User: A tyrosine on a helix of Apoptosis inhibitor 5 lies ringed by the hydrophobic side chains of a nanobody. How does this interface respond to swaps in the binder?

Target sequence: MPTVEELYRNYGILADATETAGQHKDAYQAILDGVKGGAKEKRLAAQFIPKFFKHFPELADSAINAQLDLCEDEDVSVRIRTFVGL

Starting nanobody: QVQLVESVGGLVQPGDSLRLSCAASGPTFSDYNMAWFRQVPGKEREFVSHIFRDGLKYYADSVEGRFTISRDSAKRTVYLQMNTLAPEDTAAYYCAAIRGSKGPLFEAEDYDSWGQGTLVTVSS

Predicted complex (target, then binder):
Amino acid sequence: MPTVEELYRNYGILADATETAGQHKDAYQAILDGVKGGAKEKRLAAQFIPKFFKHFPELADSAINAQLDLCEDEDVSVRIRTFVGL
Amino acid sequence: QVQLVESVGGLVQPGDSLRLSCAASGPTFSDYNMAWFRQVPGKEREFVSHIFRDGLKYYADSVEGRFTISRDSAKRTVYLQMNTLAPEDTAAYYCAAIRGSKGPLFEAEDYDSWGQGTLVTVSS
């Protein structure tokens, strides 16, 4: 299960890669897995998934499904963050 | 290599606020992720906060909601606004930098450059 620290670490890998972010599929997958975490992890995933989405066409369906699942989460702050990202 | 200099800390009372600044000199400030650590004598340096090159912020649980990290690229400065200070916040505070290309791990060993430290004392 990804932790908050792991989500921030993988965010850093993608943000620092800039135009080559698409070469770090494992970092984006780790961010997608944040939807399986607790409320803090879900809030971060909801913010991070759309930010790098354009770099990962091969994971687009997974990313869309993850954001839709977050929109239905029981935690209102998760749903708010997810709605803004859509 | 970037050189870091923290502002003078201080002695404050519980509940007070204090703002630390860290001036960076040298080229390439925009290449650095910046962080604050703190250290109580006899203990290892403890992560306080990190600010990414793009402005995203991450905080240790013990300070989240009370402390705010920020950066000003024009002034080549990183700040730590410390609100609602308590005696347990007493420590030497250190500014740290890591190049963005290295990926942050939020451990003291990961940071390439360090300031000299500045003492913050919150009286009990």
């Amino acid at each position: 299960m990804p932790t908050v620290e792991e989500l921030y670490r993988n965010y850093g890998i993608l943000a620092d890669a800039t135009e080559t972010a698409g070469q770090h599929k494992d970092a984006y997958q780790a961010i997608l897995d944040g939807v399986k975490g607790g409320a803090k992890e879900k809030r971060l995933a909801a913010q991070f998934i759309p930010k790098f989405f354009k770099h990962f066409p091969e994971l687009a369906d997974s990313a869309i499904n993850a954001q839709l699942d977050l929109c239905e989460d029981e935690d209102v702050s998760v749903r708010i963050r997810t709605f803004v990202g859509l | 290599q970037v050189q870091l200099v923290e502002s003078v800390g201080g002695l404050v009372q519980p509940g007070d606020s204090l703002r630390l600044s860290c001036a960076a000199s040298g080229p390439t400030f925009s290449d650095y992720n910046m962080a604050w650590f703190r250290q109580v004598p006899g203990k290892e340096r403890e992560f306080v906060s990190h600010i990414f090159r793009d402005g995203l912020k991450y905080y240790a649980d013990s300070v989240e909601g009370r402390f705010t990290i920020s950066r000003d690229s024009a002034k080549r400065t990183v700040y730590l606004q410390m609100n609602t200070l308590a005696p347990e916040d007493t420590a030497a505070y250190y500014c740290a930098a890591i190049r963005g290309s290295k990926g942050p791990l939020f451990e003291a060993e990961d940071y390439d450059s360090w300031g000299q430290g500045t003492l913050v004392t919150v009286s009990s």

Expert: The structures and binding effects are all computed, not measured, and may be mistaken. Residues are numbered sequentially along each chain, with no antibody scheme.

That tyrosine is the target's Tyr8, contacted by the binder's Phe52, Leu56 and Tyr58 in CDR2 and Phe106 in CDR3. Around this patch, the binder's Arg53, Asp54 and Asp61 form salt bridges with the target's Asp16, Lys51 and Lys40, respectively. Each trial alters the running best, initially this design.

User: Can Y58I be regarded as beneficial for engaging the target?

Expert: No, it is predicted to be highly detrimental. The binder's Tyr58 rests against the target's Val4 and Tyr8, whereas the isoleucine variant has no reliable placement. A short, branched side chain probably cannot replace the ring's reach and flat surface.

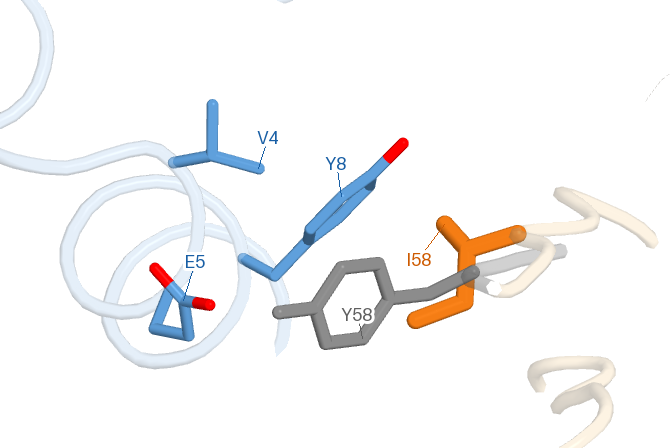
Y58I near the target's Val4, Glu5 and Tyr8, with the old side chain gray, the new one orange and target residues blue. Only one of the repeated predictions is pictured each time, with dashes for its possible hydrogen bonds; some don't hold up in repeat predictions, and the text doesn't count them.

User: Is P104V with L105Y predicted to improve on the running best?

Expert: Yes, a large predicted improvement, and both swaps carry forward. In CDR3, Val104 only grazes the target's Arg9, as proline did. Tyr105 keeps leucine's packing against Arg9 and adds a hydrogen bond to it, while the binder's Arg53 gains one to the target's Asp16 backbone. Tyrosine plausibly suits arginine's mix of hydrocarbon and polar groups, but removing proline may also help the loop.

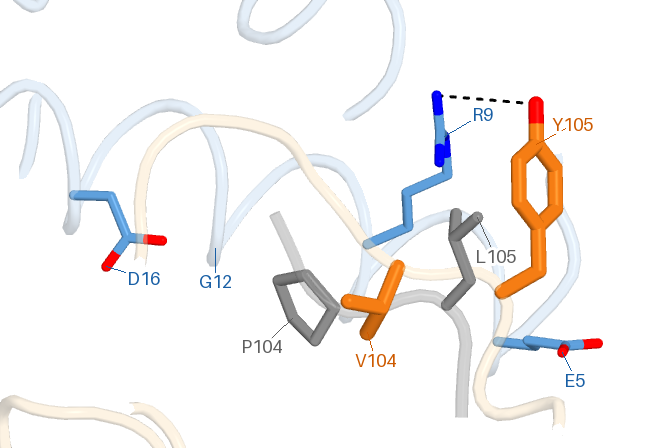
L105Y and P104V with the target's Glu5, Arg9, Gly12 and Asp16.

User: Tell me whether G103I with Y105E leaves the binder holding the target better or worse than the running best.

Expert: Much worse, in the prediction. The binder's Gly103, in CDR3, skims the target's Arg9 and Ile13, and Tyr105 holds Arg9; the variant finds no convincing pose. Glutamate could pair with Arg9, but might be repelled by the target's nearby Glu5. Either swap could be responsible.

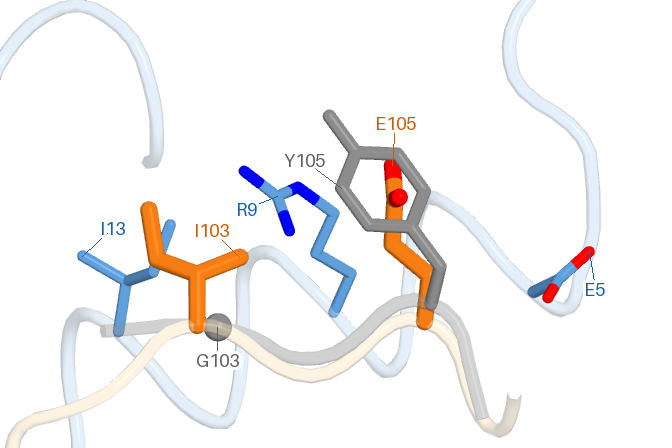
Y105E and G103I overlaid on the earlier pose, near the target's Glu5, Arg9 and Ile13.

User: Is R53Y with G103Q an upgrade?

Expert: No, a steep predicted downgrade, with no dependable pose. The pair removes the CDR2 arginine that bonds to the target's Asp16 and adds a long polar side chain near its Arg9 and Ile13. The lost charge is a suspect, though this trial cannot separate the two.

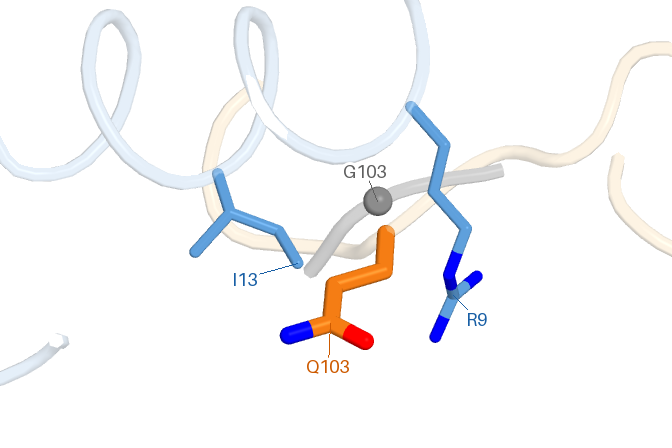
G103Q overlaid on the earlier pose, beside the target's Arg9 and Ile13.

User: Would L56D with Y105I benefit the interaction?

Expert: No, the pair is expected to be very harmful, and the binder's position becomes uncertain. Its Leu56 nestles against the target's Tyr8, Tyr11 and Phe48, where burying a charged aspartate would probably be costly. Ile105 also lacks the hydroxyl for bonding to the target's Arg9, so both may contribute.

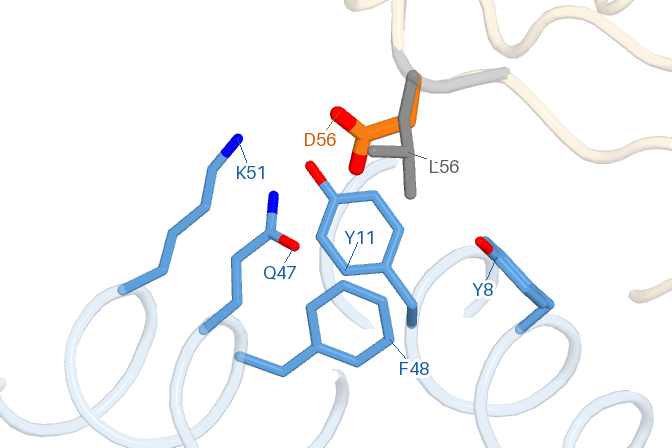
L56D overlaid on the earlier pose, among the target's Tyr8, Tyr11, Phe48 and Lys51.

User: Does R53Y alone improve on the running best?

Expert: No, it is a big predicted step backward. The binder's Arg53 makes both a salt bridge and a backbone hydrogen bond with the target's Asp16; with neutral tyrosine, no credible pose emerges. This suggests the charge pair matters. R53Y is also enough to explain the earlier loss with G103Q, leaving glutamine's effect unknown.

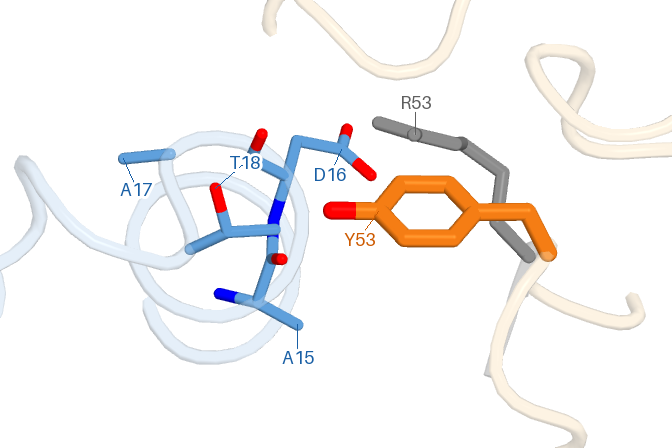
R53Y overlaid on the earlier pose, near the target's Ala15, Asp16 and Thr18.

User: Tell me whether K57A with Y105N leaves the binder's grip on the target tighter or looser.

Expert: Neither; predicted binding looks about equal, so the running best stays. In CDR2, Ala57 brushes the target's Tyr8 just as lysine did. Asn105 gives up tyrosine's packing on the target's Arg9 but still hydrogen-bonds to it. A ring seems dispensable there, at least alongside K57A.

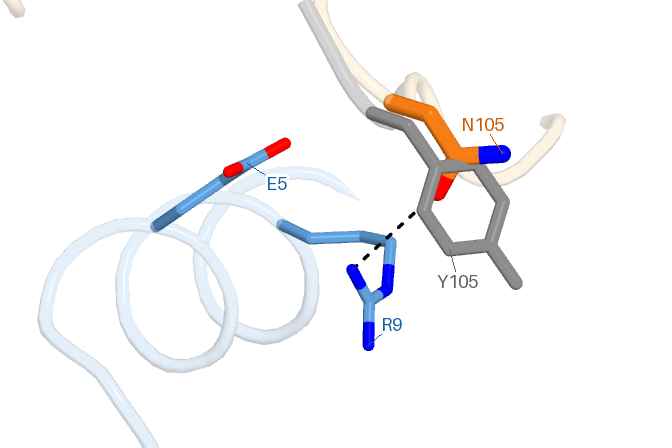
Y105N beside the target's Glu5 and Arg9.

User: Is G100A with F106Y an upgrade?

Expert: No, a major predicted downgrade. In CDR3, Ala100 presses on the target's Asp16, which glycine hardly reached. Tyr106 retains phenylalanine's packing on the target's Glu5 and Tyr8, loses it on Arg9, and hydrogen-bonds to the backbone of Tyr8 and Arg9. Accommodating the hydroxyl may shift the ring, but the alanine could also be at fault.

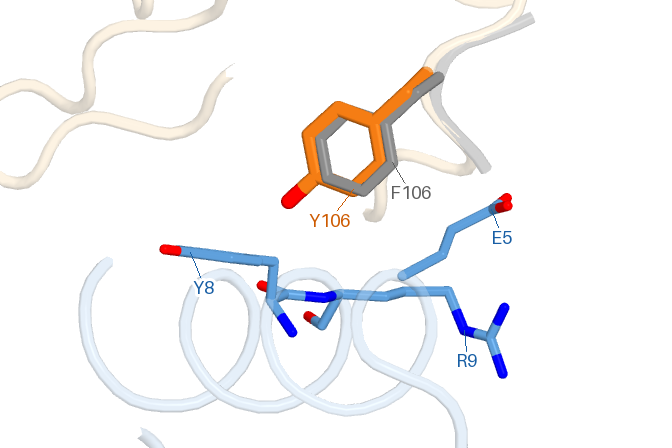
F106Y against the target's Glu5, Tyr8 and Arg9.

User: Can D54Y be considered beneficial?

Expert: No, it is predicted to be severely detrimental. The binder's Asp54, in CDR2, touches and hydrogen-bonds to the target's Tyr11 while pairing with Lys51. The tyrosine variant has no trustworthy pose, probably because a bulky neutral ring replaces a compact charge that serves both partners.

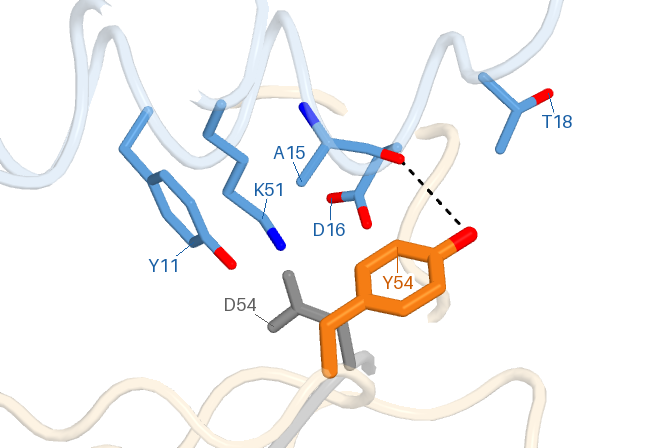
D54Y near the target's Tyr11, Ala15, Asp16 and Lys51.

User: Is F106I predicted to be an improvement?

Expert: No, a large predicted setback. The binder's Phe106 lies across the target's Glu5, Tyr8 and Arg9, and with isoleucine the binder has no well-defined position. Hydrophobicity alone appears insufficient on this stretch of helix.

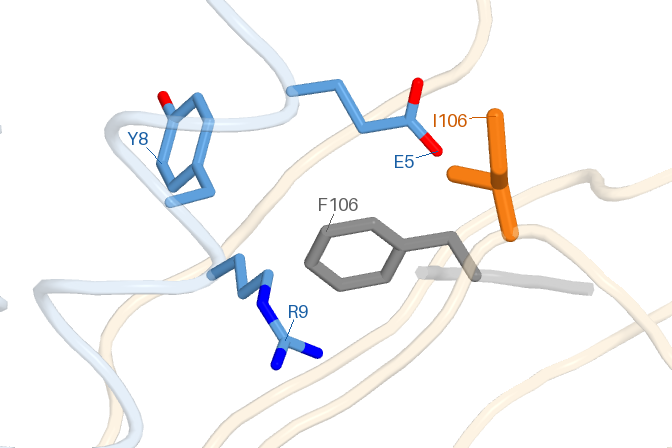
F106I overlaid on the earlier pose, by the target's Glu5, Tyr8 and Arg9.

User: Tell me whether N33K with Y105W strengthens or weakens binding.

Expert: It greatly weakens predicted binding, leaving the pose unresolved. The binder's Asn33, in CDR1, hydrogen-bonds to the target's Asp16. Lysine offers a complementary charge but may be too long, while Trp105 may crowd the target's Arg9. Their effects cannot be told apart.

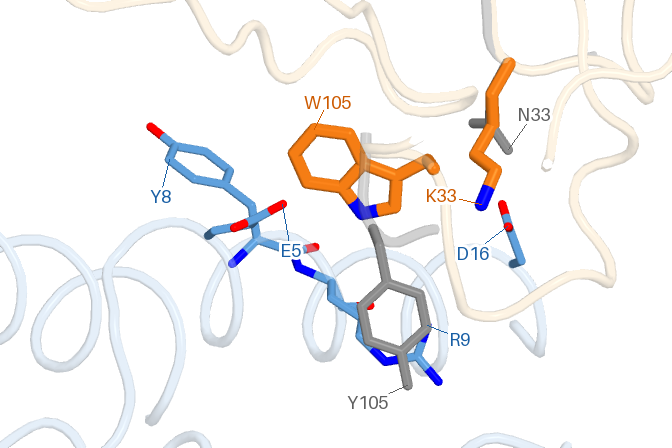
Y105W and N33K overlaid on the earlier pose, with the target's Glu5, Tyr8, Arg9 and Asp16.

User: Is F106M an upgrade?

Expert: No, a sharp predicted downgrade. Phenylalanine's contacts with the target's Glu5, Tyr8 and Arg9 again give way to an uncertain pose. Since flexible methionine does no better than branched isoleucine, the flat, rigid ring is probably what fits.

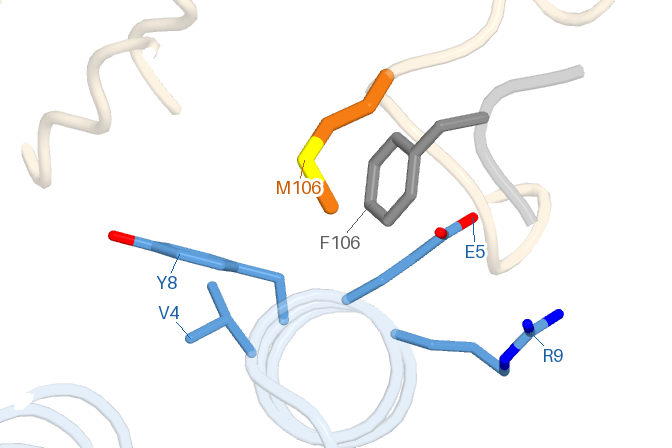
F106M near the target's Val4, Glu5, Tyr8 and Arg9.

User: Does S101G help the binder engage the target?

Expert: Yes, it is predicted to be beneficial, and it joins the running best. This CDR3 position scarcely meets the target's Asp16 before or after. Elsewhere, the binder's Tyr105 now packs against the target's Gly12 and hydrogen-bonds to its backbone, and Tyr58 reaches the target's Glu5, although the bridge to Lys40 disappears. Glycine's flexibility may let the loop settle differently.

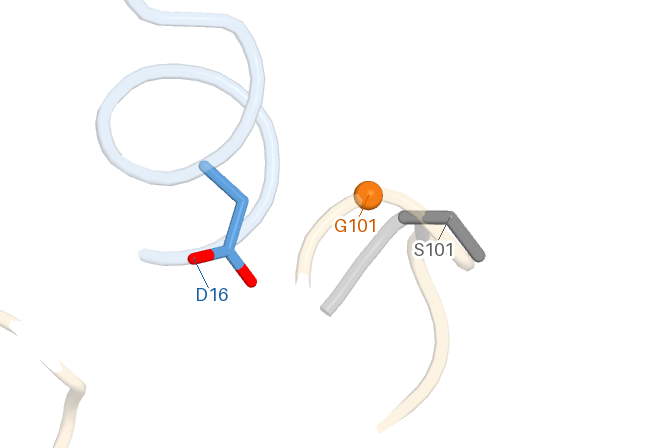
S101G beside the target's Asp16.

User: Does G100T improve on the new running best?

Expert: No, a predicted step backward. The binder's Thr100 leans on the target's Asp16, which glycine only skirted, and Arg53 loses its salt bridge there. The binder's Tyr58 also leaves Glu5, and Tyr105 loses its bond to Gly12, though the Lys40 bridge returns. The new contact seems to unsettle more useful ones.

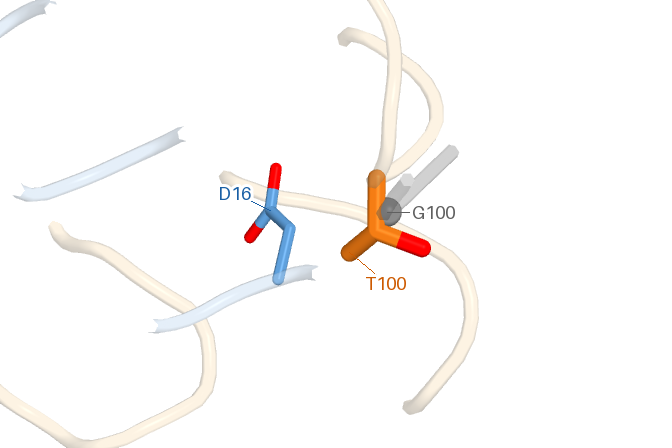
G100T next to the target's Asp16.

User: With L56T and Y105F, does the binder fare better or worse than the running best?

Expert: Far worse, as modelled. The binder's Thr56 touches and hydrogen-bonds to the target's Tyr11 but loses leucine's hold on Tyr8 and Phe48. Phe105 stays against the target's Arg9, without tyrosine's hydrogen bonds to Gly12 and Asp16. Either loss could matter, and gains at the target's Val4, Tyr8 and Lys40 evidently do not compensate.

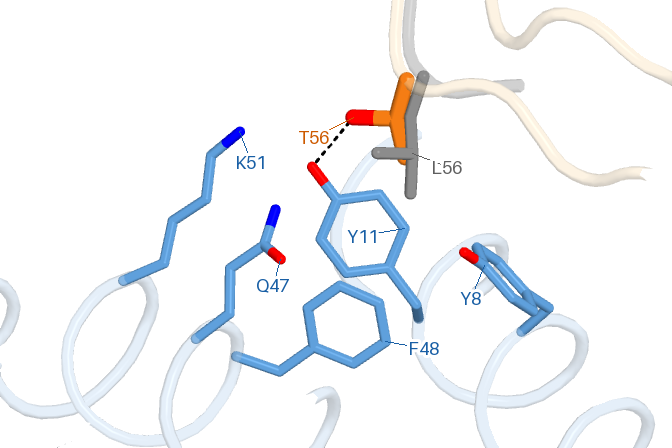
L56T among the target's Tyr8, Tyr11, Phe48 and Lys51.

User: Is L56M with F106L an upgrade?

Expert: No, a heavy predicted downgrade. The binder's Met56 keeps the target's Tyr11 and Phe48 but trades Tyr8 for Lys51. Leu106 merely grazes the target's Glu5, abandoning Tyr8 and Arg9, and the binder's Asn33 loses its bond to Asp16. Given the single swaps at 106, the missing ring is the likelier cause.

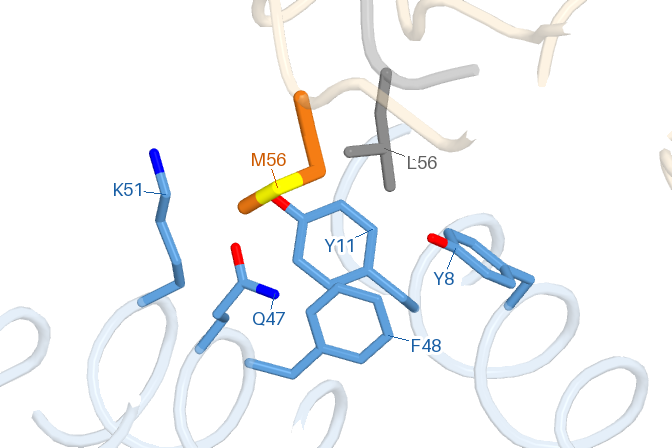
L56M with the target's Tyr8, Tyr11, Phe48 and Lys51.

User: Can L56M with G103T be regarded as beneficial?

Expert: Yes, a predicted benefit, and both enter the running best. Like leucine, the binder's Met56 covers the target's Tyr8, Tyr11 and Phe48, while Thr103 adds packing on Arg9 that glycine lacked. The binder also gains a hydrogen bond from its Lys57 backbone to Tyr8, contact with Val4 and the Lys40 bridge, though Tyr105 lets go of Gly12 and Asp16. Methionine appears to suit the aromatic cluster, but neither swap can take sole credit.

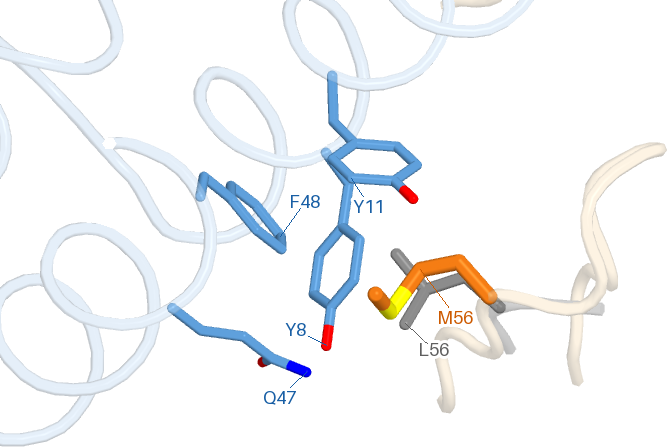
L56M against the target's Tyr8, Tyr11, Gln47 and Phe48.

User: Is G101S with Y105L expected to beat the running best?

Expert: No, restoring these starting residues is a large predicted step backward. The binder's Gly101 now has a backbone hydrogen bond to the target's Asp16, whereas Ser101 makes no lasting contact. Leu105 packs on the target's Arg9, as tyrosine does. The result fits glycine's earlier advantage, though leucine may share the blame.

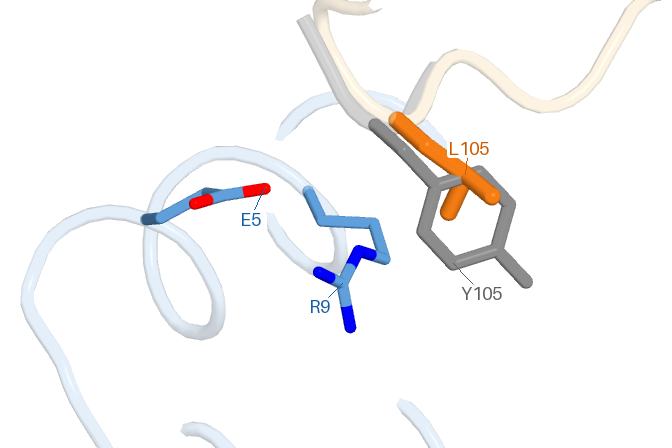
Y105L near the target's Glu5 and Arg9.

User: Tell me whether G100Y with Y105R leaves the binder better or worse at holding the target.

Expert: Neither; the prediction is about level, and the pair is not kept. The binder's Tyr100 adds packing on the target's Asp16, Arg105 only brushes Glu5 and Arg9, and Thr103 slips off Arg9. Gains and losses may cancel, but the contacts do not explain why tyrosine is tolerated at 100 when smaller threonine was not.

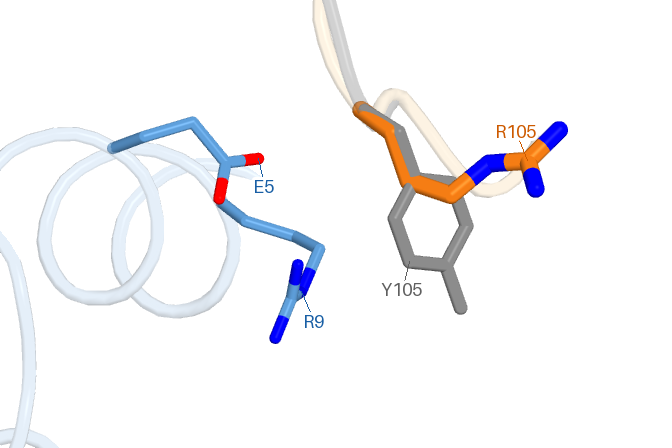
Y105R near the target's Glu5 and Arg9.

User: Which design is best overall, and what does this target want?

Expert: The best carries L56M, S101G, G103T, P104V and L105Y. It is predicted to bind far better than the start, with a confidently modelled interface.

Its sequence: QVQLVESVGGLVQPGDSLRLSCAASGPTFSDYNMAWFRQVPGKEREFVSHIFRDGMKYYADSVEGRFTISRDSAKRTVYLQMNTLAPEDTAAYYCAAIRGGKTVYFEAEDYDSWGQGTLVTVSS

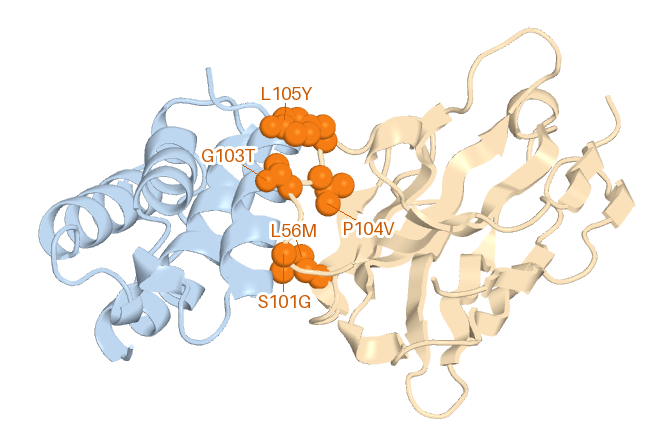
The final complex, with the target pale blue, the binder pale orange and side chains that differ from the start as orange spheres.

The predictions favor a hydrophobic core around the target's Tyr8: the binder's Phe106 across Glu5, Tyr8 and Arg9, Tyr58 toward Val4, and methionine or leucine at 56 against Tyr11 and Phe48. The binder's Phe52 belongs to this core but is untested. At the rim, they favor the binder's Arg53 and Asn33 facing Asp16, and Asp54 meeting Tyr11 and Lys51.

In CDR3, they favor glycine at 101, with threonine at 103 and tyrosine at 105 against the target's Arg9, though those two and Val104 improve the design only in paired trials. Position 105 looks comparatively tolerant, accepting asparagine or arginine alongside other swaps.

They disfavor replacing the binder's rings at 58 and 106 with aliphatic side chains, exchanging the charges at 53 and 54 for tyrosine, and putting threonine at 100. Short polar residues at 56 also look unfavorable, on the weaker evidence of paired swaps.